# Editing a nanobody against a Nitrospira STAS domain

The target is a STAS domain-containing protein from Nitrospira.

Target sequence: MYVDQRHLGDVVILDCCGRFDETDHSNFMNQIENLQGQGLTTVVLNLTSLYFLDPKVISLLHFAHEFLQSSGGSLSLVSPLSAVQNELNLANIPDSIPTYPTLYDALHRPYTFDKKNTPVAETALA

Starting nanobody, numbered sequentially along the chain: QVQLVESGGGLVQPGGSLRLSCAASGFTAPIFGMAWFRQAPGKEREGVSWLRGYDGEATYVDSVKDRFTISRHNANNTVYLQMNMLKPEDTAIYYCAAKVSFSGGGFDEEFAYWGQGTQVTVSS

Modelled complex:
Amino acid sequence: MYVDQRHLGDVVILDCCGRFDETDHSNFMNQIENLQGQGLTTVVLNLTSLYFLDPKVISLLHFAHEFLQSSGGSLSLVSPLSAVQNELNLANIPDSIPTYPTLYDALHRPYTFDKKNTPVAETALA
Amino acid sequence: QVQLVESGGGLVQPGGSLRLSCAASGFTAPIFGMAWFRQAPGKEREGVSWLRGYDGEATYVDSVKDRFTISRHNANNTVYLQMNMLKPEDTAIYYCAAKVSFSGGGFDEEFAYWGQGTQVTVSS
């Protein structure tokens, strides 16, 4: 997997391309930790150009989300209808990590979860 | 406050078994990893086993491989060290440690949090 980083104000967009598997764990978490160290804790993971996501990556996504939340931020996902979205659905990722079909929705119609895991609308990022 | 509390140490005969527990509390960030270290009298503290937090991958020092098993209770941030086929050379104070930063690797000084230790003595 290779990752391009874009900034939109305080929001960081990680454009992921290729395949996301166990070999990417260290590089991915290093990026997340480096962003957190810069105070950039609102992260959108854009999976639009990803053609494969290993089920073993699911625990890494949960960990990254919790790590960013501990700093007052969040992880959210952009995943259009695809085999990647099917893997996310099988793992129930959308029940705990905000997931959007488009980058536009992630930036303009964001949501989070309350203490009861109920979706709650947030202020737009863009 | 952040606390790591070890328990389960004691006196055991050679060939016996012990199970150590480490209960972690007061952490606000997710724990990247937890480890067991040991220190015998007059020796440097050495790494024994490491458990990565997000996927449960376990690592062992060669001298305990196939005899010790590190595991985790998912519900309560408790890590265990099952020690089987104990030998007199396993006699040491065993320390639990926790790492909350991804930077660095292995058993080095990057562990920010340490327990007080529990004594394990293997003697006939």

All structures and binding effects here are model predictions, and experiments might show otherwise.

## Mutant 1: P30K

Here P30K lowers predicted binding. In the starting design, which is the first template, P30 of CDR1 rests against the target's F63, E66 and F67. With lysine, no reliable binding position emerges. A compact, nonpolar ring probably suits the two phenylalanines better than a flexible, charged chain does, even with E66 nearby.

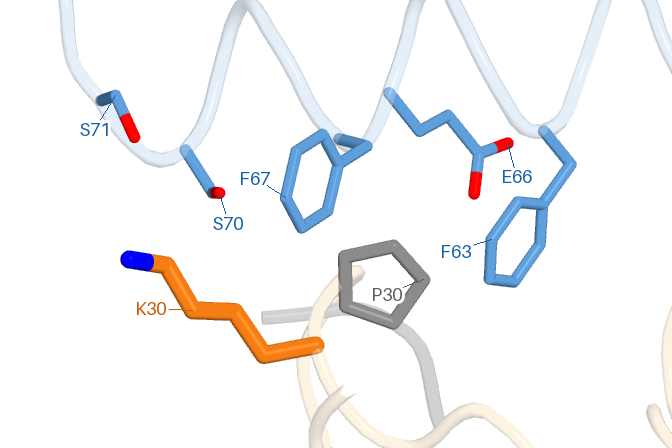
P30K overlaid on the template's pose near target F63, E66, F67, S70 and S71, with the old side chain gray, the new one orange and target residues blue. Throughout, dashed lines are the polar contacts of just the one model drawn; the text goes by what most predictions agree on, which may be fewer bonds.

## Mutant 2: Y54L+F102K

Y54L+F102K makes the nanobody a worse predicted binder. Y54 in CDR2 lies against target H25, L60 and F63, with a hydrogen bond to H25 and a backbone hydrogen bond to S59. F102 in CDR3 covers target S26, M29 and N30. The mutant cannot be placed with confidence, and the loss of either ring could be responsible.

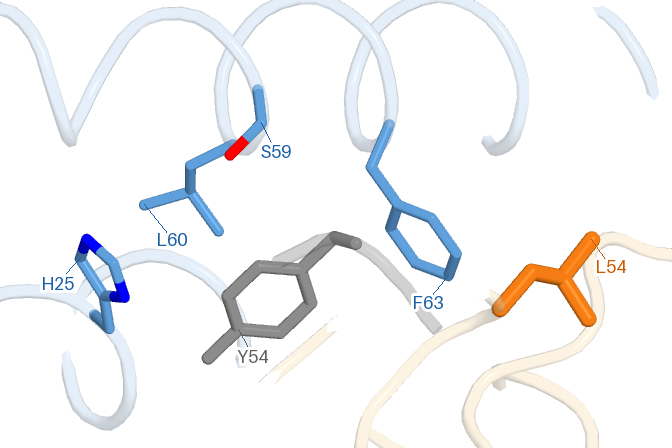
Y54L overlaid on the template's pose, with target H25, S59, L60 and F63.

## Mutant 3: S101Q+S103N

Compared with the template, the predicted outcome for S101Q+S103N is a wash. Both CDR3 serines hydrogen-bond to target E33, S103 through the backbone. In the mutant, Q101 simply leans on E33, while N103 grazes target N30 and E33. These bonds appear dispensable when the replacements are polar and uncharged. The template is unchanged.

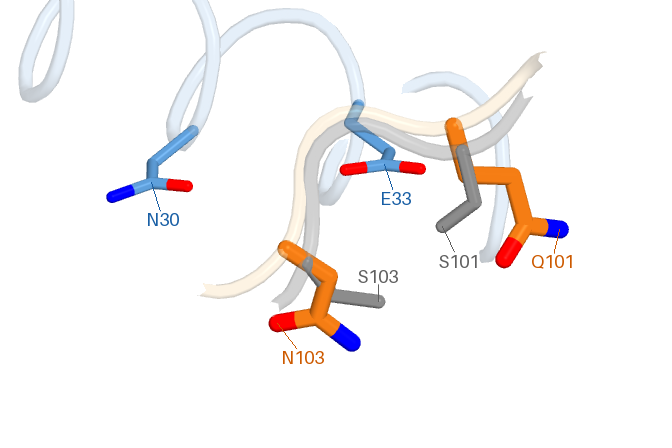
S101Q+S103N beside target N30 and E33.

## Mutant 4: S101F+F102V

The verdict on S101F+F102V is that it destabilizes the modelled complex. Phenylalanine cannot reproduce the serine's hydrogen bond to target E33, and valine has less reach than the ring that covers target S26, M29 and N30. The binding position becomes uncertain, so neither explanation can be checked against new contacts.

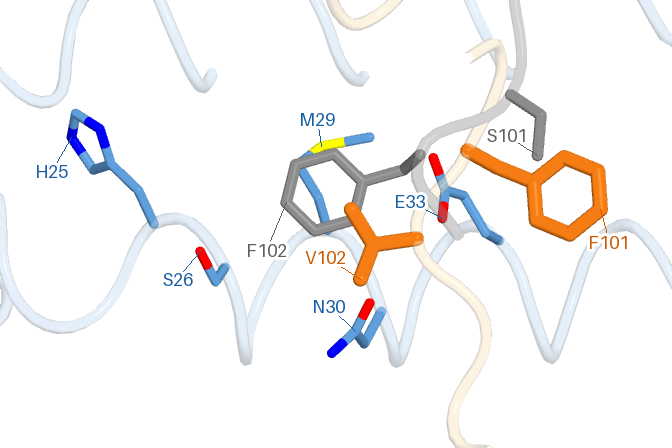
S101F+F102V with target H25, S26, M29, N30 and E33.

## Mutant 5: G33I+F102N

Here G33I+F102N raises predicted binding greatly. N102 gives up the phenylalanine's packing but hydrogen-bonds to target N30 and keeps the backbone bond to E33. An amide, able to both donate and accept hydrogen bonds, plausibly suits this polar stretch of helix. Elsewhere, binder Y54 gains contact with M29 but loses its hydrogen bond to H25, and binder S103 loses its bond to E33.

Binder position 33, in CDR1, has no lasting target contact as glycine or isoleucine, though it could influence loop shape. This mutant cannot separate the two effects, and both edits enter the template.

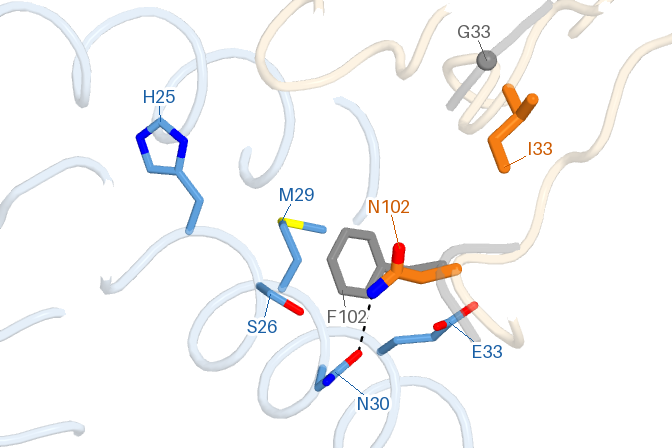
G33I+F102N with target H25, S26, M29, N30 and E33.

## Mutant 6: F32Y+Y54D

With F32Y+Y54D, the nanobody is expected to bind far worse. In the template, F32 of CDR1 sits against target M29, F63 and F67, while Y54 spans H25, M29, L60 and F63. The edits bring a hydroxyl and a negative charge to this largely hydrophobic surface. Either could be costly to bury, and no dependable pose results.

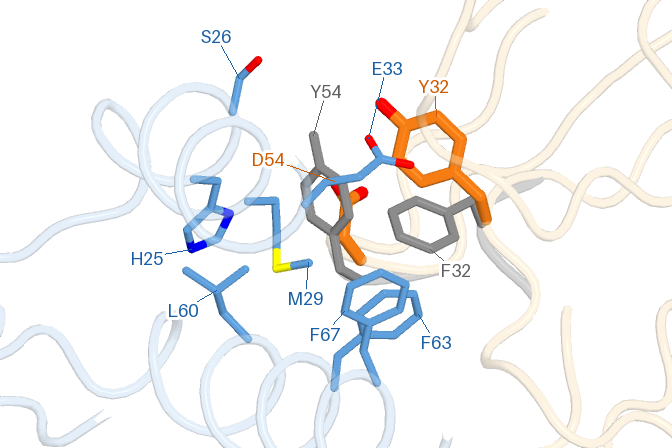
F32Y+Y54D overlaid on the template's pose, with target H25, S26, M29, E33, L60, F63 and F67.

## Mutant 7: F32H

Against the template, F32H brings a large predicted loss. Histidine retains a flat ring, but it is smaller and more polar than phenylalanine, and the nanobody no longer settles into a clear position. Aromatic character alone seems insufficient for target M29, F63 and F67.

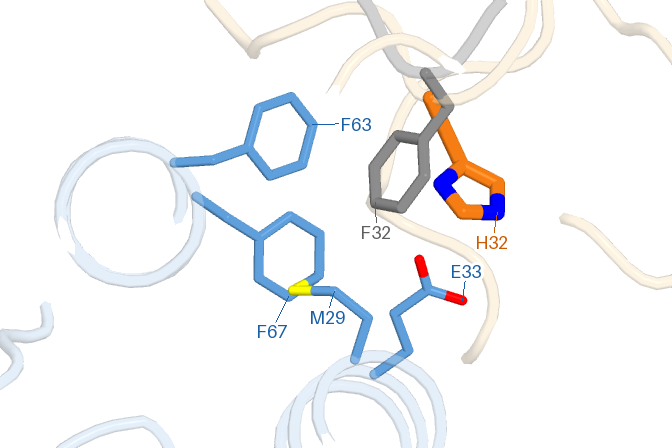
F32H near target M29, E33, F63 and F67.

## Mutant 8: S101T+F111Y

S101T+F111Y is judged stabilizing for the modelled complex. In the current template S101 only brushes target E33, whereas T101 hydrogen-bonds to it. Threonine's branched side chain may hold the hydroxyl in a more useful orientation. Position 111, also in CDR3, makes no sustained target contact before or after. The new bond is a plausible cause, but neither edit is tested alone, and both are carried forward.

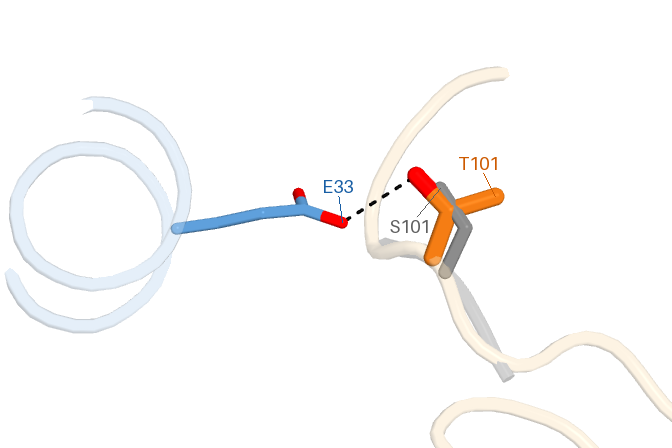
S101T beside target E33.

## Mutant 9: Y54A+D55Y

Here Y54A+D55Y sharply lowers predicted binding. Alanine removes the ring that lies across target H25, M29, L60 and F63, while tyrosine replaces the small, acidic D55 that touches H25. No trustworthy pose is found. A ring one position along CDR2 apparently does not substitute for Y54, and it may do harm of its own.

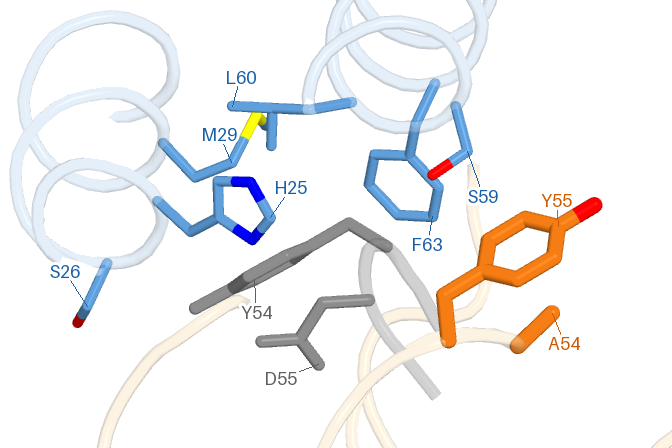
Y54A+D55Y overlaid on the template's pose, with target H25, S26, M29, S59, L60 and F63.

## Mutant 10: F32I

F32I makes the nanobody a much poorer binder in the prediction, and leaves its placement unresolved. Isoleucine is hydrophobic, but it is shorter than phenylalanine and branches near the backbone. Together with F32H, this suggests that target M29, F63 and F67 favor a side chain that is both flat and nonpolar.

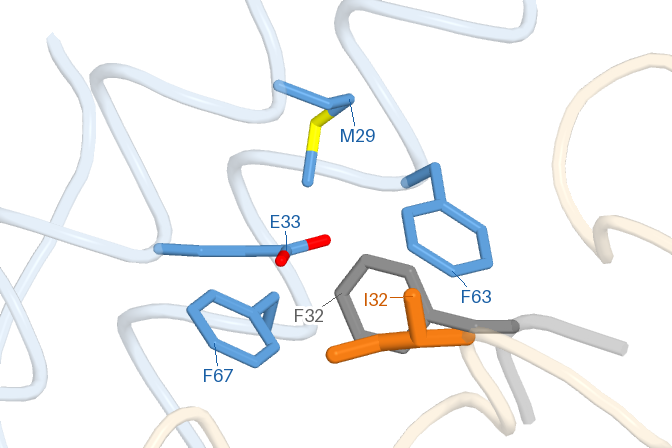
F32I near target M29, E33, F63 and F67.

## Mutant 11: T101R

The computed outcome for T101R, relative to the template, is a large loss. Arginine might seem a natural partner for target E33, but it replaces threonine's short hydrogen bond without yielding a credible pose. Its length and charge may be hard to accommodate here. An opposite charge nearby does not guarantee a salt bridge.

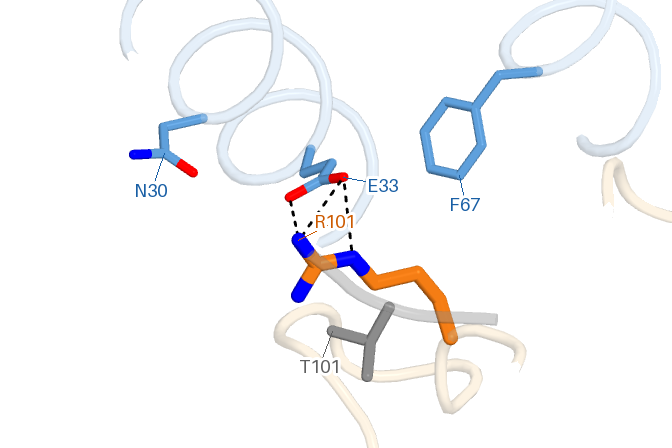
T101R near target N30, E33 and F67.

## Mutant 12: Y54F+N102F

The predicted verdict on Y54F+N102F is destabilizing. F54 keeps the contacts with target H25, L60 and F63 and the backbone bond to S59, but no longer reaches M29. F102 lies against M29, E33, F63 and F67 and retains its backbone bond to E33, while the hydrogen bond to N30 disappears. The added packing does not appear to repay these losses, although the edits cannot be weighed separately here.

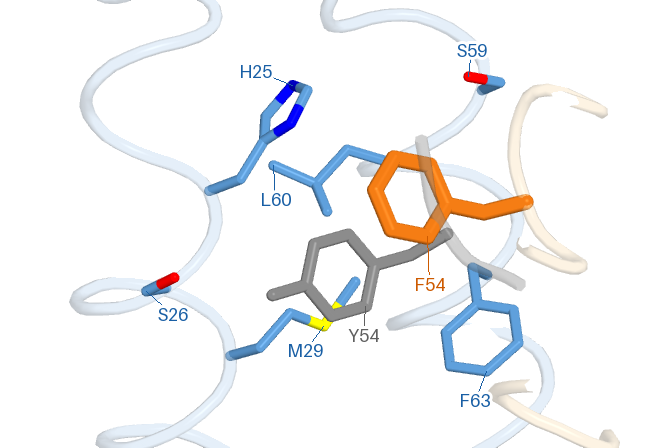
Y54F with target H25, S26, M29, S59, L60 and F63.

## Mutant 13: F32Y

Here F32Y lowers predicted binding by a wide margin. Y32 touches the same target residues as F32, namely M29, F63 and F67, so the contacts do not explain the result. The added hydroxyl may crowd the site or lose water without finding a partner. This edit alone could also account for the large loss in mutant 6.

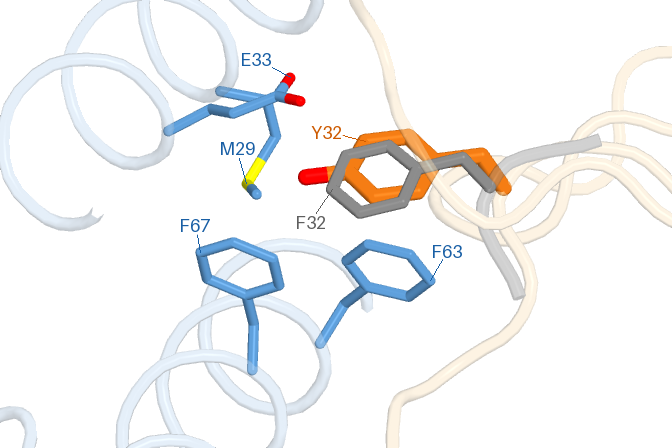
F32Y with target M29, E33, F63 and F67.

## Mutant 14: T28F+P30F

T28F+P30F leaves the nanobody binding far worse in the model. T28 in CDR1 lightly touches target S70, whereas F28 finds no stable contact. F30 still meets target F63, E66 and F67, but the nanobody shifts on the target. The bulkier rings, or the loss of proline's backbone constraint, may disturb the fit of the loop.

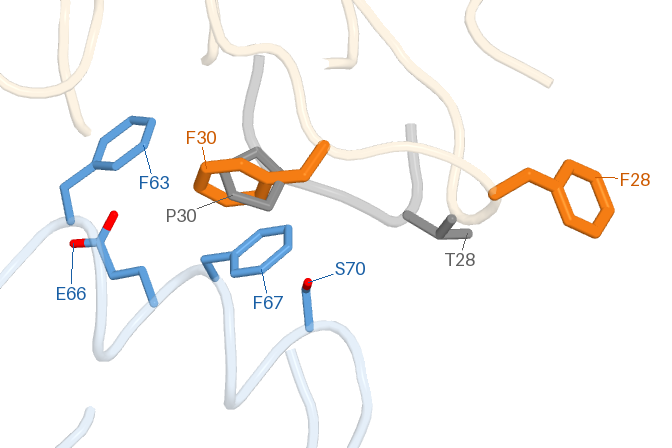
T28F+P30F with target F63, E66, F67 and S70, the old binder overlaid on the new pose.

## Mutant 15: P30I+F32M

With the template as reference, P30I+F32M gives a large predicted loss. Both replacements are hydrophobic, yet the modelled pose becomes unreliable. The original rings share target F63 and F67, and their defined shapes probably matter as well as their nonpolar character. The cost of each edit is unknown.

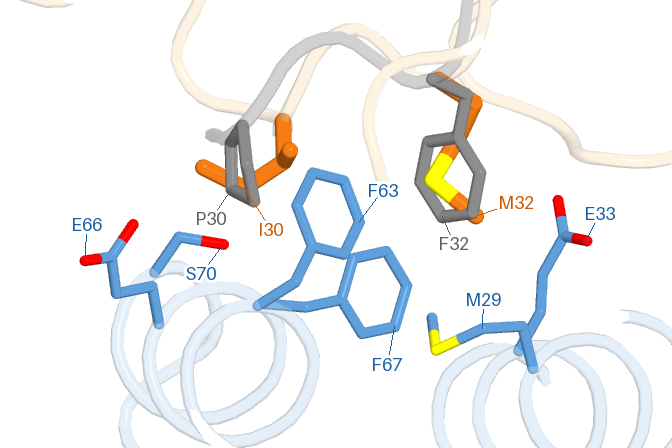
P30I+F32M near target M29, E33, F63, E66, F67 and S70.

## Mutant 16: N102F

N102F, on its own, is predicted to destabilize binding. The hydrogen bond to target N30 is lost, and the ring lies against M29, E33, F63 and F67. Meanwhile binder F32 loses contact with M29 and F67, and binder Y54 loses M29 while regaining its hydrogen bond to H25. F102 thus seems to compete with the other loops for the same surface.

This reversion supports a real contribution from N102 in mutant 5, without establishing the role of G33I. It may also explain the loss in mutant 12.

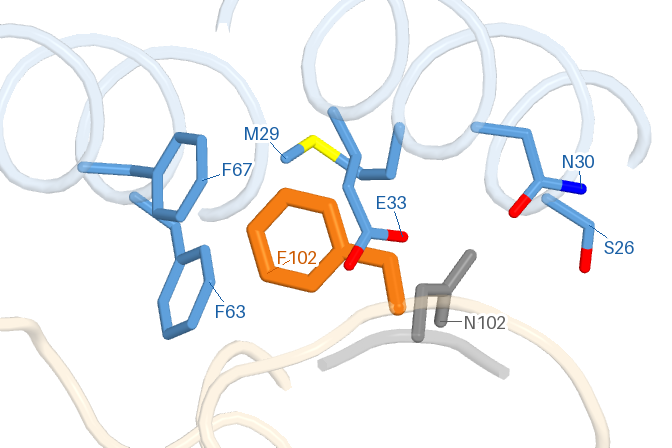
N102F with target S26, M29, N30, E33, F63 and F67.

## Mutant 17: G53A

Here G53A raises predicted binding. This CDR2 position only skims target F63 with either residue, and the gains appear elsewhere. Binder Y54 adds a backbone-to-backbone hydrogen bond with target L60, and binder N102 adds a hydrogen bond to the backbone of target S26. Alanine is less flexible than glycine, so it may steady the loop and improve how the nanobody seats. The edit joins the template.

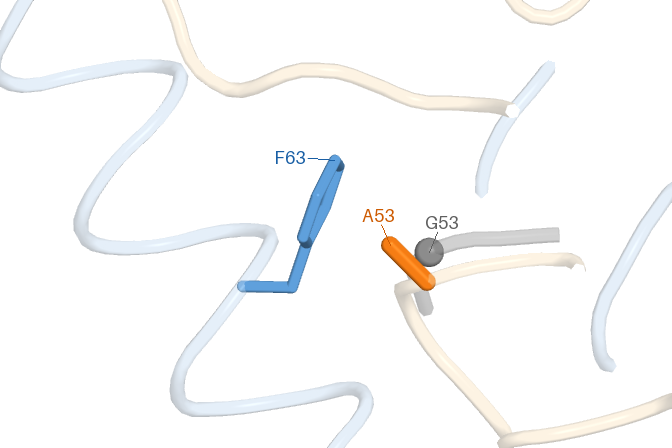
G53A beside target F63.

## Mutant 18: Y54F+K99N

Y54F+K99N makes the nanobody a far weaker predicted binder. F54 keeps the tyrosine's packing and adds target S26, but loses the backbone bonds with S59 and L60. Position 99 in CDR3 has no persistent target contact in either form.

The polar contacts also rearrange. Binder D55 loses its hydrogen bond to H25, and N102 trades its bonds to S26 and N30 for closer engagement with E33, which F32 now touches too. This disruption may explain the loss, but either edit could cause it. The template stays as it is.

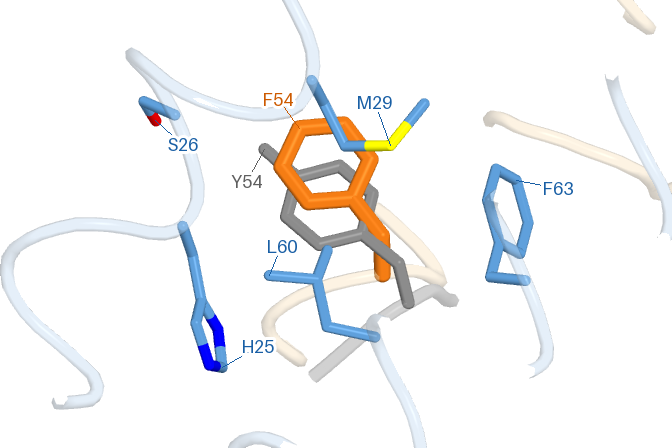
Y54F with target H25, S26, M29, L60 and F63.

## The resulting design and the target's preferences

The best design overall is mutant 17, which carries G33I+G53A+S101T+F102N+F111Y. Its interface is modelled with confidence, and it is predicted to bind far better than the starting nanobody.

Final sequence: QVQLVESGGGLVQPGGSLRLSCAASGFTAPIFIMAWFRQAPGKEREGVSWLRAYDGEATYVDSVKDRFTISRHNANNTVYLQMNMLKPEDTAIYYCAAKVTNSGGGFDEEYAYWGQGTQVTVSS

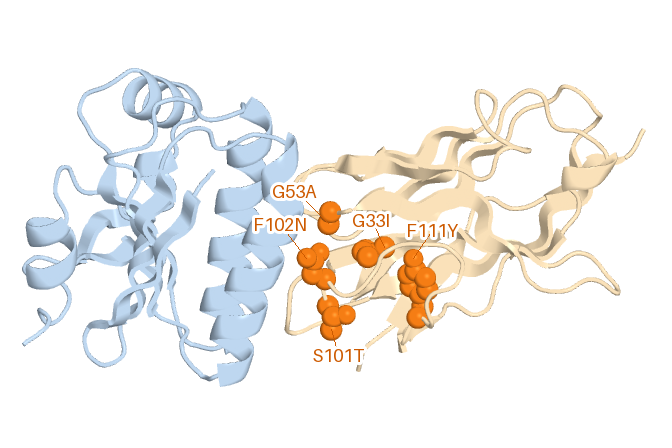
The final complex, with the target pale blue, the binder pale orange and side chains that differ from the start shown as orange spheres.

The site is largely helical, with a hydrophobic patch formed by target M29, L60, F63 and F67. The predictions favor covering it with three binder rings: compact proline at 30, nonpolar phenylalanine at 32 and tyrosine at 54, which also makes backbone bonds with S59 and L60. The evidence is firmest for F32, where histidine, isoleucine and tyrosine each cause a large predicted loss. Y54 is replaced only alongside other edits, so its exact requirements are less certain.

At the polar edge, the predictions favor small hydrogen-bonding side chains. Binder D55 pairs with target H25, and binder N102 bonds with S26, N30 and, through the backbone, E33. Threonine suits position 101 near E33, and alanine is preferred to glycine at 53. Binder I33 and Y111 accompany predicted gains, but their individual value is untested.

The predictions argue against long positive side chains at 30 and 101, changes in shape or polarity at 32, and a phenylalanine at 102 that intrudes on surface the other loops already cover.